Design review of a nanobody against a bacterial SnoaL-like protein

The starting design was a 115-residue nanobody (VHH), modelled with all three CDR loops against its target, a bacterial SnoaL-like domain-containing protein.

Target sequence: MSKLIIQKFITAANSYDTQTVLDLFATDAVIDDVSVGENFEGLAGIKKYITTFFFGYHTKTELLSLEHTETGKILAKVDFTGDFGHETGGLEFRFNEAGLITIINAFLD

Starting design: QLQLVESGGGLVQAGGSMRLSCAASRNIAYYIMGWHRQAPGKQRELVAKIFDDSTTYADSVKGRFTISRDNTKNTVYLQMNSLKVEDTAVYYCAAKTPFVRSDYWGQGTQVTVSS

Structure prediction before any mutation:
């Protein structure tokens, strides 16, 4: 279940499909990006994060591995390419009981 | 390599105003831009940041300082009004983005507020 949702997130983000990405999140979800030290809260904050950084840099994300790190947390190790060049990092997902994303912790290796 | 150069600092009387500028060497549209400051003997602290049309301010400067940017000039500004002696510090421009590991920092500009 969670693996399919994470794969759908990556596919939608790589297709620059804003609404499909937003549909995967709980309305009060948060993206916490360690590189910038900033939280992007709610669907409006998540939309700004995705459109500015993922779409703005023409980012393509490749899933490298999935790992359960703690109860309810799944770490997606990822490869990012885009106008910035090439980086590797992680997206750590948490879900609610309905299977919607409630938190992503994003970081570079 | 994004380069940031601050200007506009100097000496000002308490209650006065000053505007700092930060010239960037490249397009800043995809960066979170900010001003930080470091007073003597203290740690560097966030003053203000701007991302897209959203701004955030430290509590100590709310209502007195305004961050803005002009993407056509790749320049970020900090308008400082009602200055206090406590605002005395070196002010640094910073740029951050998710896909770049290192933050970019300017060399800093001194602001000195005299009573």

All structures and changes in binding described here were predicted, not measured. Residues are numbered sequentially along each chain, without an antibody numbering scheme.

In CDR3, Pro98 and Phe99 sat against a largely aromatic part of the target, flanked by Lys96, Thr97 and Arg101. CDR1 laid Tyr30 on a helical stretch and Ile32 on the target's Val36 and Phe53. CDR2 combined packing by Phe51 with polar contacts: Lys49 formed a salt bridge with the target's Glu38, while Asp53 and Ser54 engaged its Lys48.

Step 1. With T97F in CDR3, the modelled interface deteriorated sharply. Thr97 had hydrogen-bonded to the target's Tyr57, whereas the mutant could not be placed reliably on the target. Phenylalanine lacks the hydroxyl and is much larger, and either difference may have mattered.

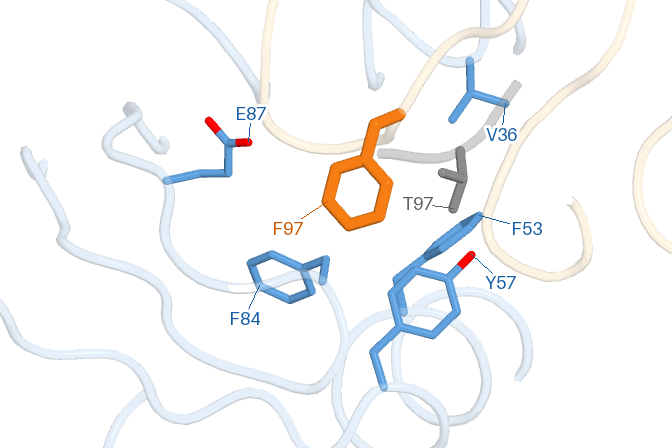
T97F near the target's Phe53, Tyr57 and Phe84, with the old side chain gray, the new one orange and target residues blue. Only one of the repeated predictions is pictured each time, with dashes for its possible hydrogen bonds; a bond that most other predictions lack is treated as absent in the text.

Step 2. A29E in CDR1 left the modelled interface essentially unchanged and was not kept. Neither alanine nor glutamate made lasting contact with the target, so the added charge presumably had little to act on.

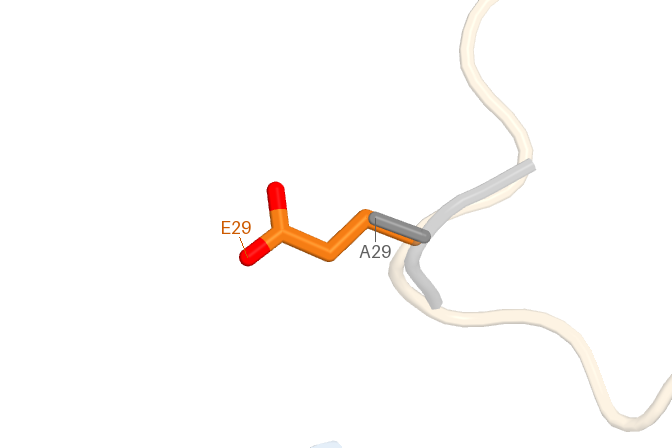
A29E, with no target residue close enough to be drawn.

Step 3. The modelled interface deteriorated severely under D103K in CDR3. Asp103 had no consistent target partner, and the mutant's binding position was uncertain, so the contacts did not explain the loss. Reversing the charge may have disturbed the loop's own shape.

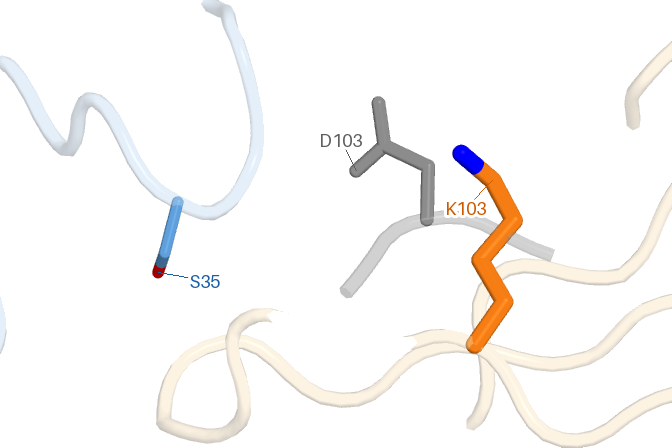
D103K beside the target's Ser35.

Step 4. F99W, also in CDR3, caused a large deterioration of the modelled interface. Phe99 had nestled among the target's Phe53, Phe54, Tyr57, Thr59, Phe80 and Phe84. Tryptophan gave no dependable model of the complex, suggesting that its double ring was too large for this pocket despite its aromatic character.

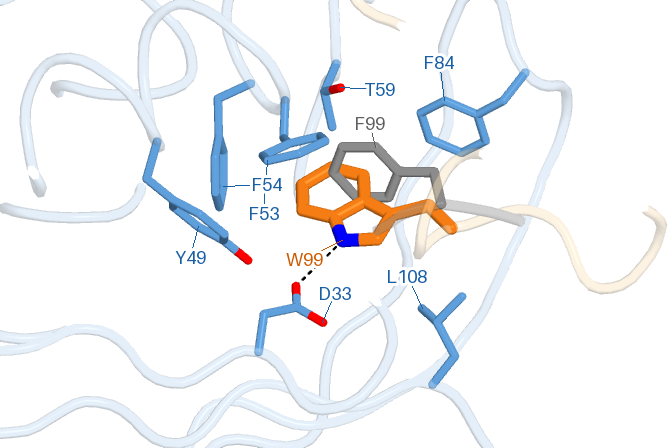
F99W among the target's Phe53, Phe54, Thr59 and Phe84.

Step 5. Y30W in CDR1 made the modelled interface deteriorate. Tyr30 had rested on the target's Thr52, Gly56 and Tyr57, with a backbone hydrogen bond to Tyr57, but the mutant had no clear placement. The wider ring may have kept the loop from lying close to this helical surface.

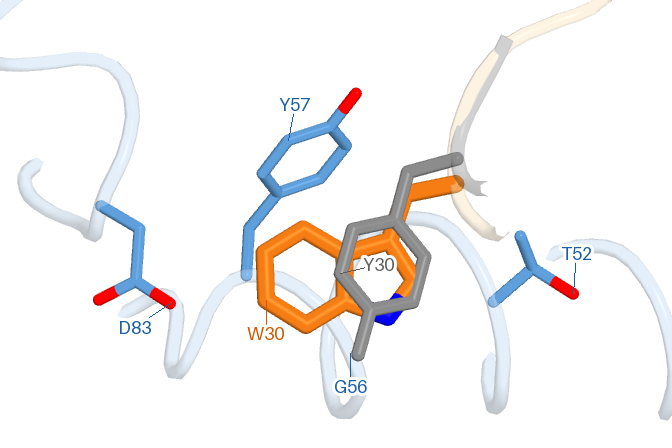
Y30W beside the target's Thr52, Gly56 and Tyr57.

Step 6. With F51L in CDR2, the modelled interface improved, and this variant replaced the start as the working design. Leucine preserved the packing against the target's Phe40 and Phe53 and exchanged contact with Thr52 for Lys48. A smaller, more flexible hydrophobic side chain probably fitted better between strand and helix, where the hydrocarbon stem of a lysine can also serve as a packing surface.

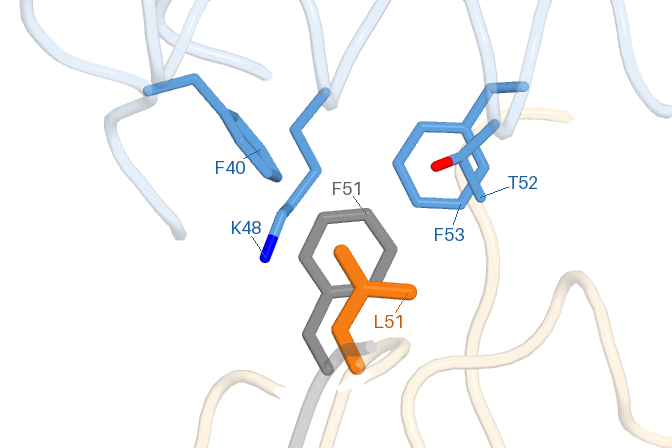
F51L among the target's Phe40, Lys48, Thr52 and Phe53.

Step 7. R101K in CDR3 improved the modelled interface and was carried forward. Both residues lay against the target's Leu108 and hydrogen-bonded to the backbone of its terminal Asp109. Arginine's initial salt bridge to the target's Glu87 was already absent from the working design. The unchanged contacts left the gain unexplained, though lysine's smaller charged group may have been easier to accommodate.

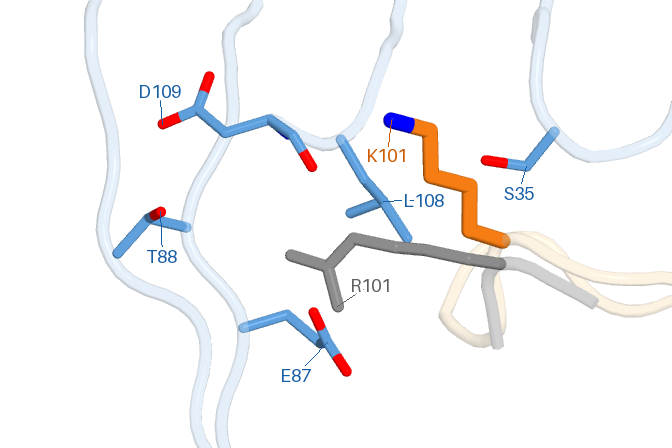
R101K near the target's Glu87, Leu108 and Asp109.

Step 8. After P98Y in CDR3, the modelled interface deteriorated greatly. Pro98 had fitted against the target's Asp33, Val36, Tyr49 and Phe53, with a backbone hydrogen bond to Ser35. No trustworthy arrangement emerged with tyrosine, which probably crowded the site while removing proline's restraint on the loop.

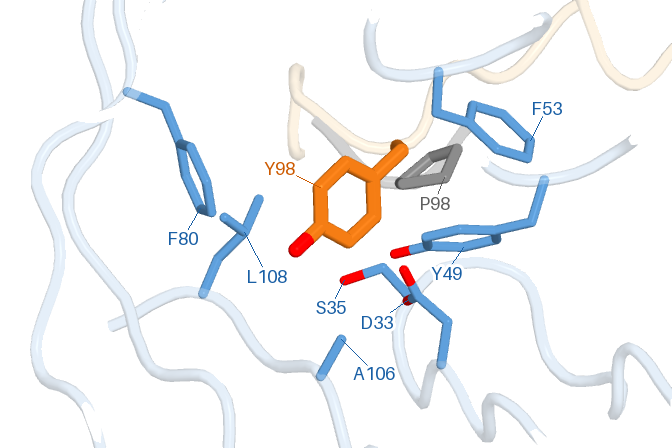
P98Y among the target's Asp33, Ser35, Tyr49 and Phe53.

Step 9. The modelled interface deteriorated with D52W in CDR2. Asp52 had only grazed the target's Lys48, whereas tryptophan both packed against its Thr52 and hydrogen-bonded to it. These new contacts apparently did not offset the added bulk or the loss of a negative charge near the lysine.

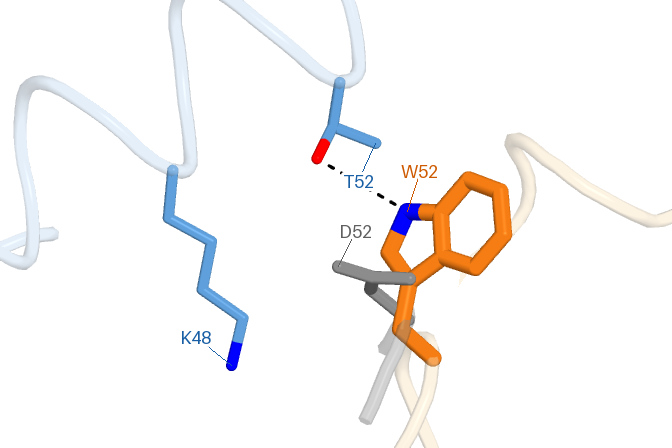
D52W beside the target's Lys48 and Thr52.

Step 10. Y30V in CDR1 improved the modelled interface and joined F51L/R101K in the working design. Valine stayed against the target's Gly56 and Tyr57, giving up the Thr52 contact and the backbone hydrogen bond to Tyr57. Read alongside Y30W, this suggested that a compact side chain suited the spot, where the target's glycine allows a close approach.

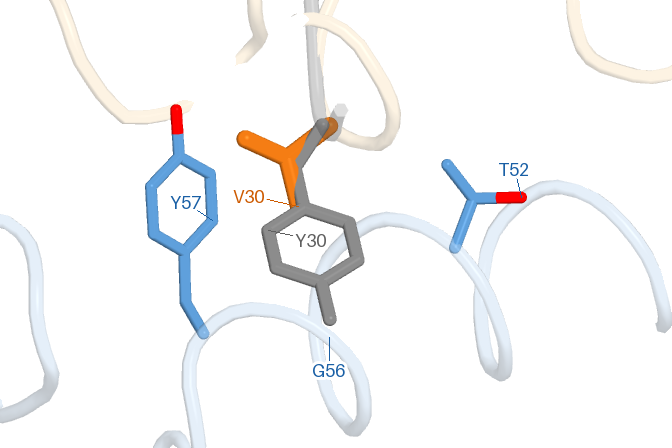
Y30V beside the target's Thr52, Gly56 and Tyr57.

Step 11. With F99L in CDR3, the modelled interface deteriorated steeply. Leucine still reached the target's Phe53, Tyr57, Phe80 and Phe84, but no longer Phe54 or Thr59. It probably underfilled the pocket and could not supply ring-to-ring packing. Together with F99W, this pointed to a narrow preference for phenylalanine's size and shape.

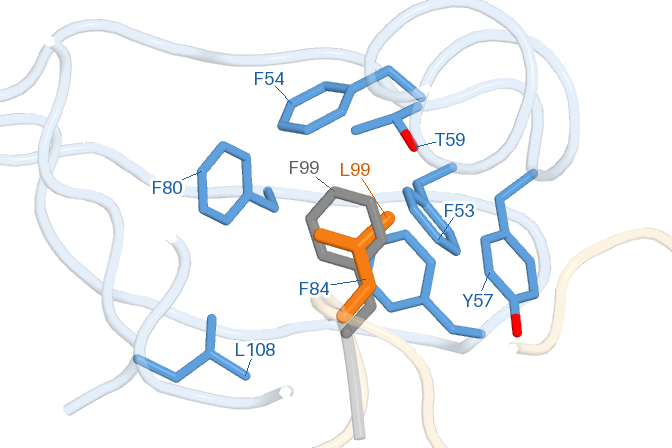
F99L among the target's Phe53, Phe54, Tyr57, Thr59, Phe80 and Phe84.

Step 12. The modelled interface held steady under K96N in CDR3, and the working design retained lysine. Asparagine maintained the packing against the target's Val36 but lost the hydrogen bond to its backbone. That bond and the positive charge therefore seemed to contribute little.

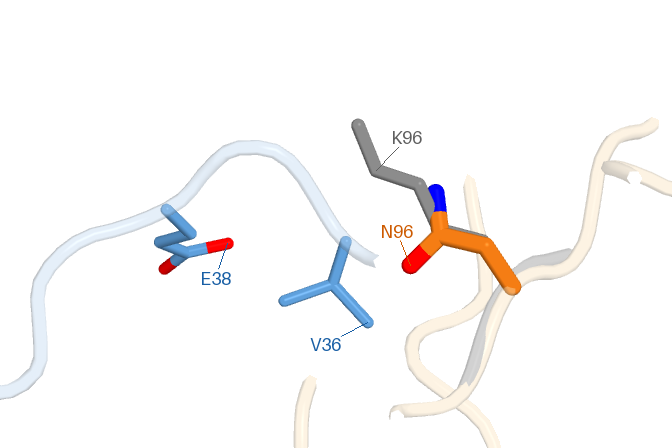
K96N near the target's Val36 and Glu38.

Step 13. K96F, at the same position, made the modelled interface deteriorate. Phenylalanine likewise touched the target's Val36 without the backbone hydrogen bond. Since asparagine had lost that bond at no evident cost, the rigid, nonpolar ring was the likelier cause.

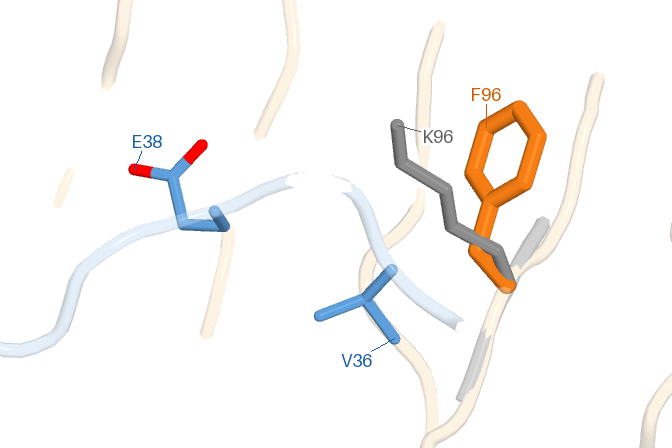
K96F near the target's Val36 and Glu38.

Step 14. With K96Y, the deterioration of the modelled interface was large. Lysine's contacts with the target's Val36 gave way to a complex too uncertain to interpret. This supported the idea that rings fitted poorly beside this target loop, although the contacts did not show why tyrosine fared worse than phenylalanine.

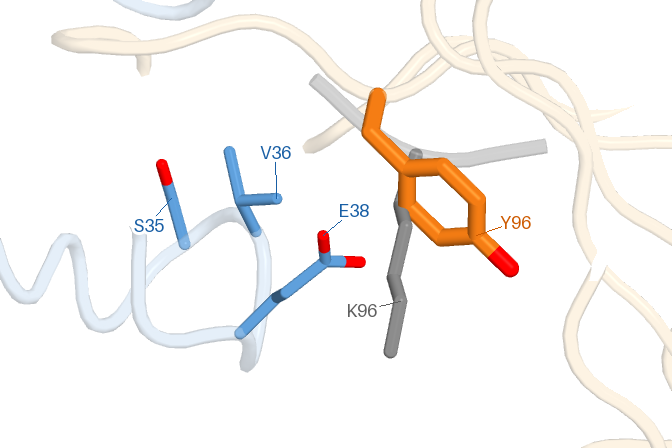
K96Y near the target's Ser35, Val36 and Glu38.

Step 15. T97I in CDR3 made the modelled interface deteriorate severely. In the working design, Thr97 both leaned on the target's Tyr57 and hydrogen-bonded to it, while the mutant could not be positioned with confidence. Isoleucine keeps threonine's branching but lacks its hydroxyl. As with T97F, the lost hydrogen bond was a plausible cause, though both mutations also added bulk.

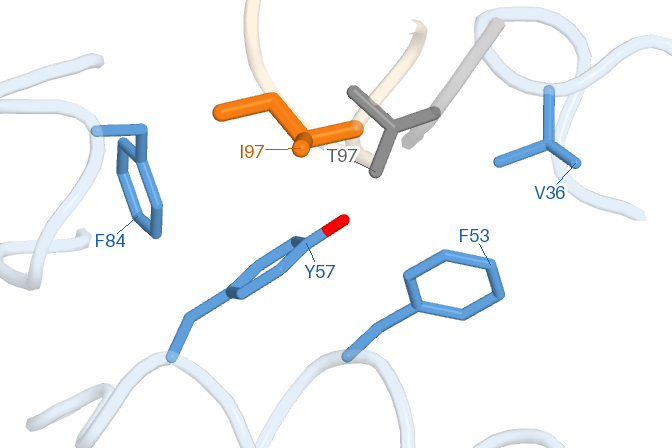
T97I near the target's Val36, Phe53, Tyr57 and Phe84.

Step 16. I32M in CDR1 made no appreciable difference to the modelled interface and was not carried forward. Methionine kept contact with the target's Val36 and traded Phe53 for Glu38, while the binder's Ser54 gained packing against the target's Lys48. The gains and the loss may have roughly cancelled.

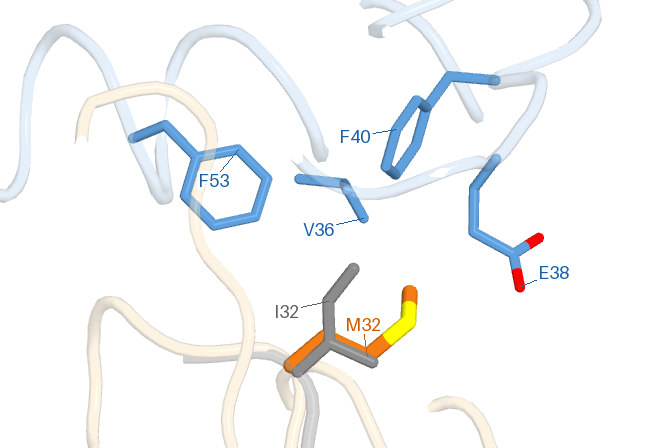
I32M among the target's Val36, Glu38, Phe40 and Phe53.

Step 17. Under D52Y in CDR2, the modelled interface deteriorated. Asp52 by then sat against the target's Lys48, whereas tyrosine merely brushed its Thr52. As with D52W, a small acidic residue near the lysine appeared more useful than an aromatic ring.

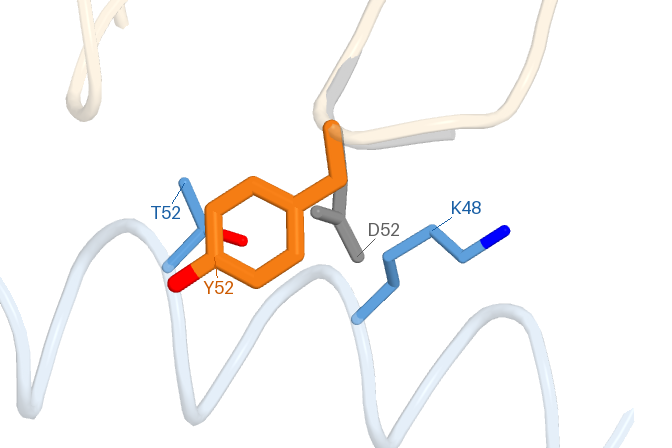
D52Y beside the target's Lys48 and Thr52.

The highest-ranked variant was Y30V/F51L/R101K. Its modelled interface was greatly improved over the start and was predicted with moderate confidence.

Final design: QLQLVESGGGLVQAGGSMRLSCAASRNIAVYIMGWHRQAPGKQRELVAKILDDSTTYADSVKGRFTISRDNTKNTVYLQMNSLKVEDTAVYYCAAKTPFVKSDYWGQGTQVTVSS

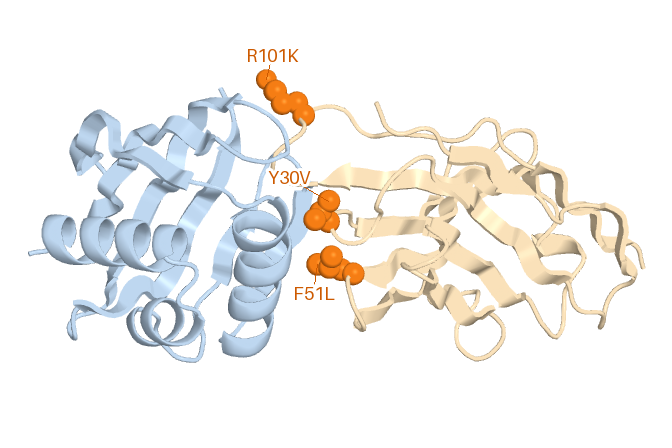
The whole final complex, with the target pale blue, the binder pale orange and the Y30V/F51L/R101K side chains as orange spheres.

For this target, the predictions favored a CDR3 core of Thr97, Pro98 and Phe99: a small hydroxyl-bearing residue at the target's Tyr57, a proline beside its Ser35 and Val36, and a phenyl ring in its aromatic pocket. Every replacement tried in that core was very costly. Around it, they favored compact hydrophobic residues, Val30 and Leu51, over the aromatics tried there, and Lys101 over arginine at the target's C-terminus. Binder position 32 accepted isoleucine or methionine, and position 96 lysine or asparagine.

The favored design also matched the target's charges, placing Lys49 at the target's Glu38 and Asp52, Asp53 and Ser54 around its Lys48, although only Asp52 of these was varied. The predictions argued against aromatic rings at binder positions 52 and 96, tryptophan at 30, and lysine in place of Asp103, even though that aspartate made no lasting contact with the target.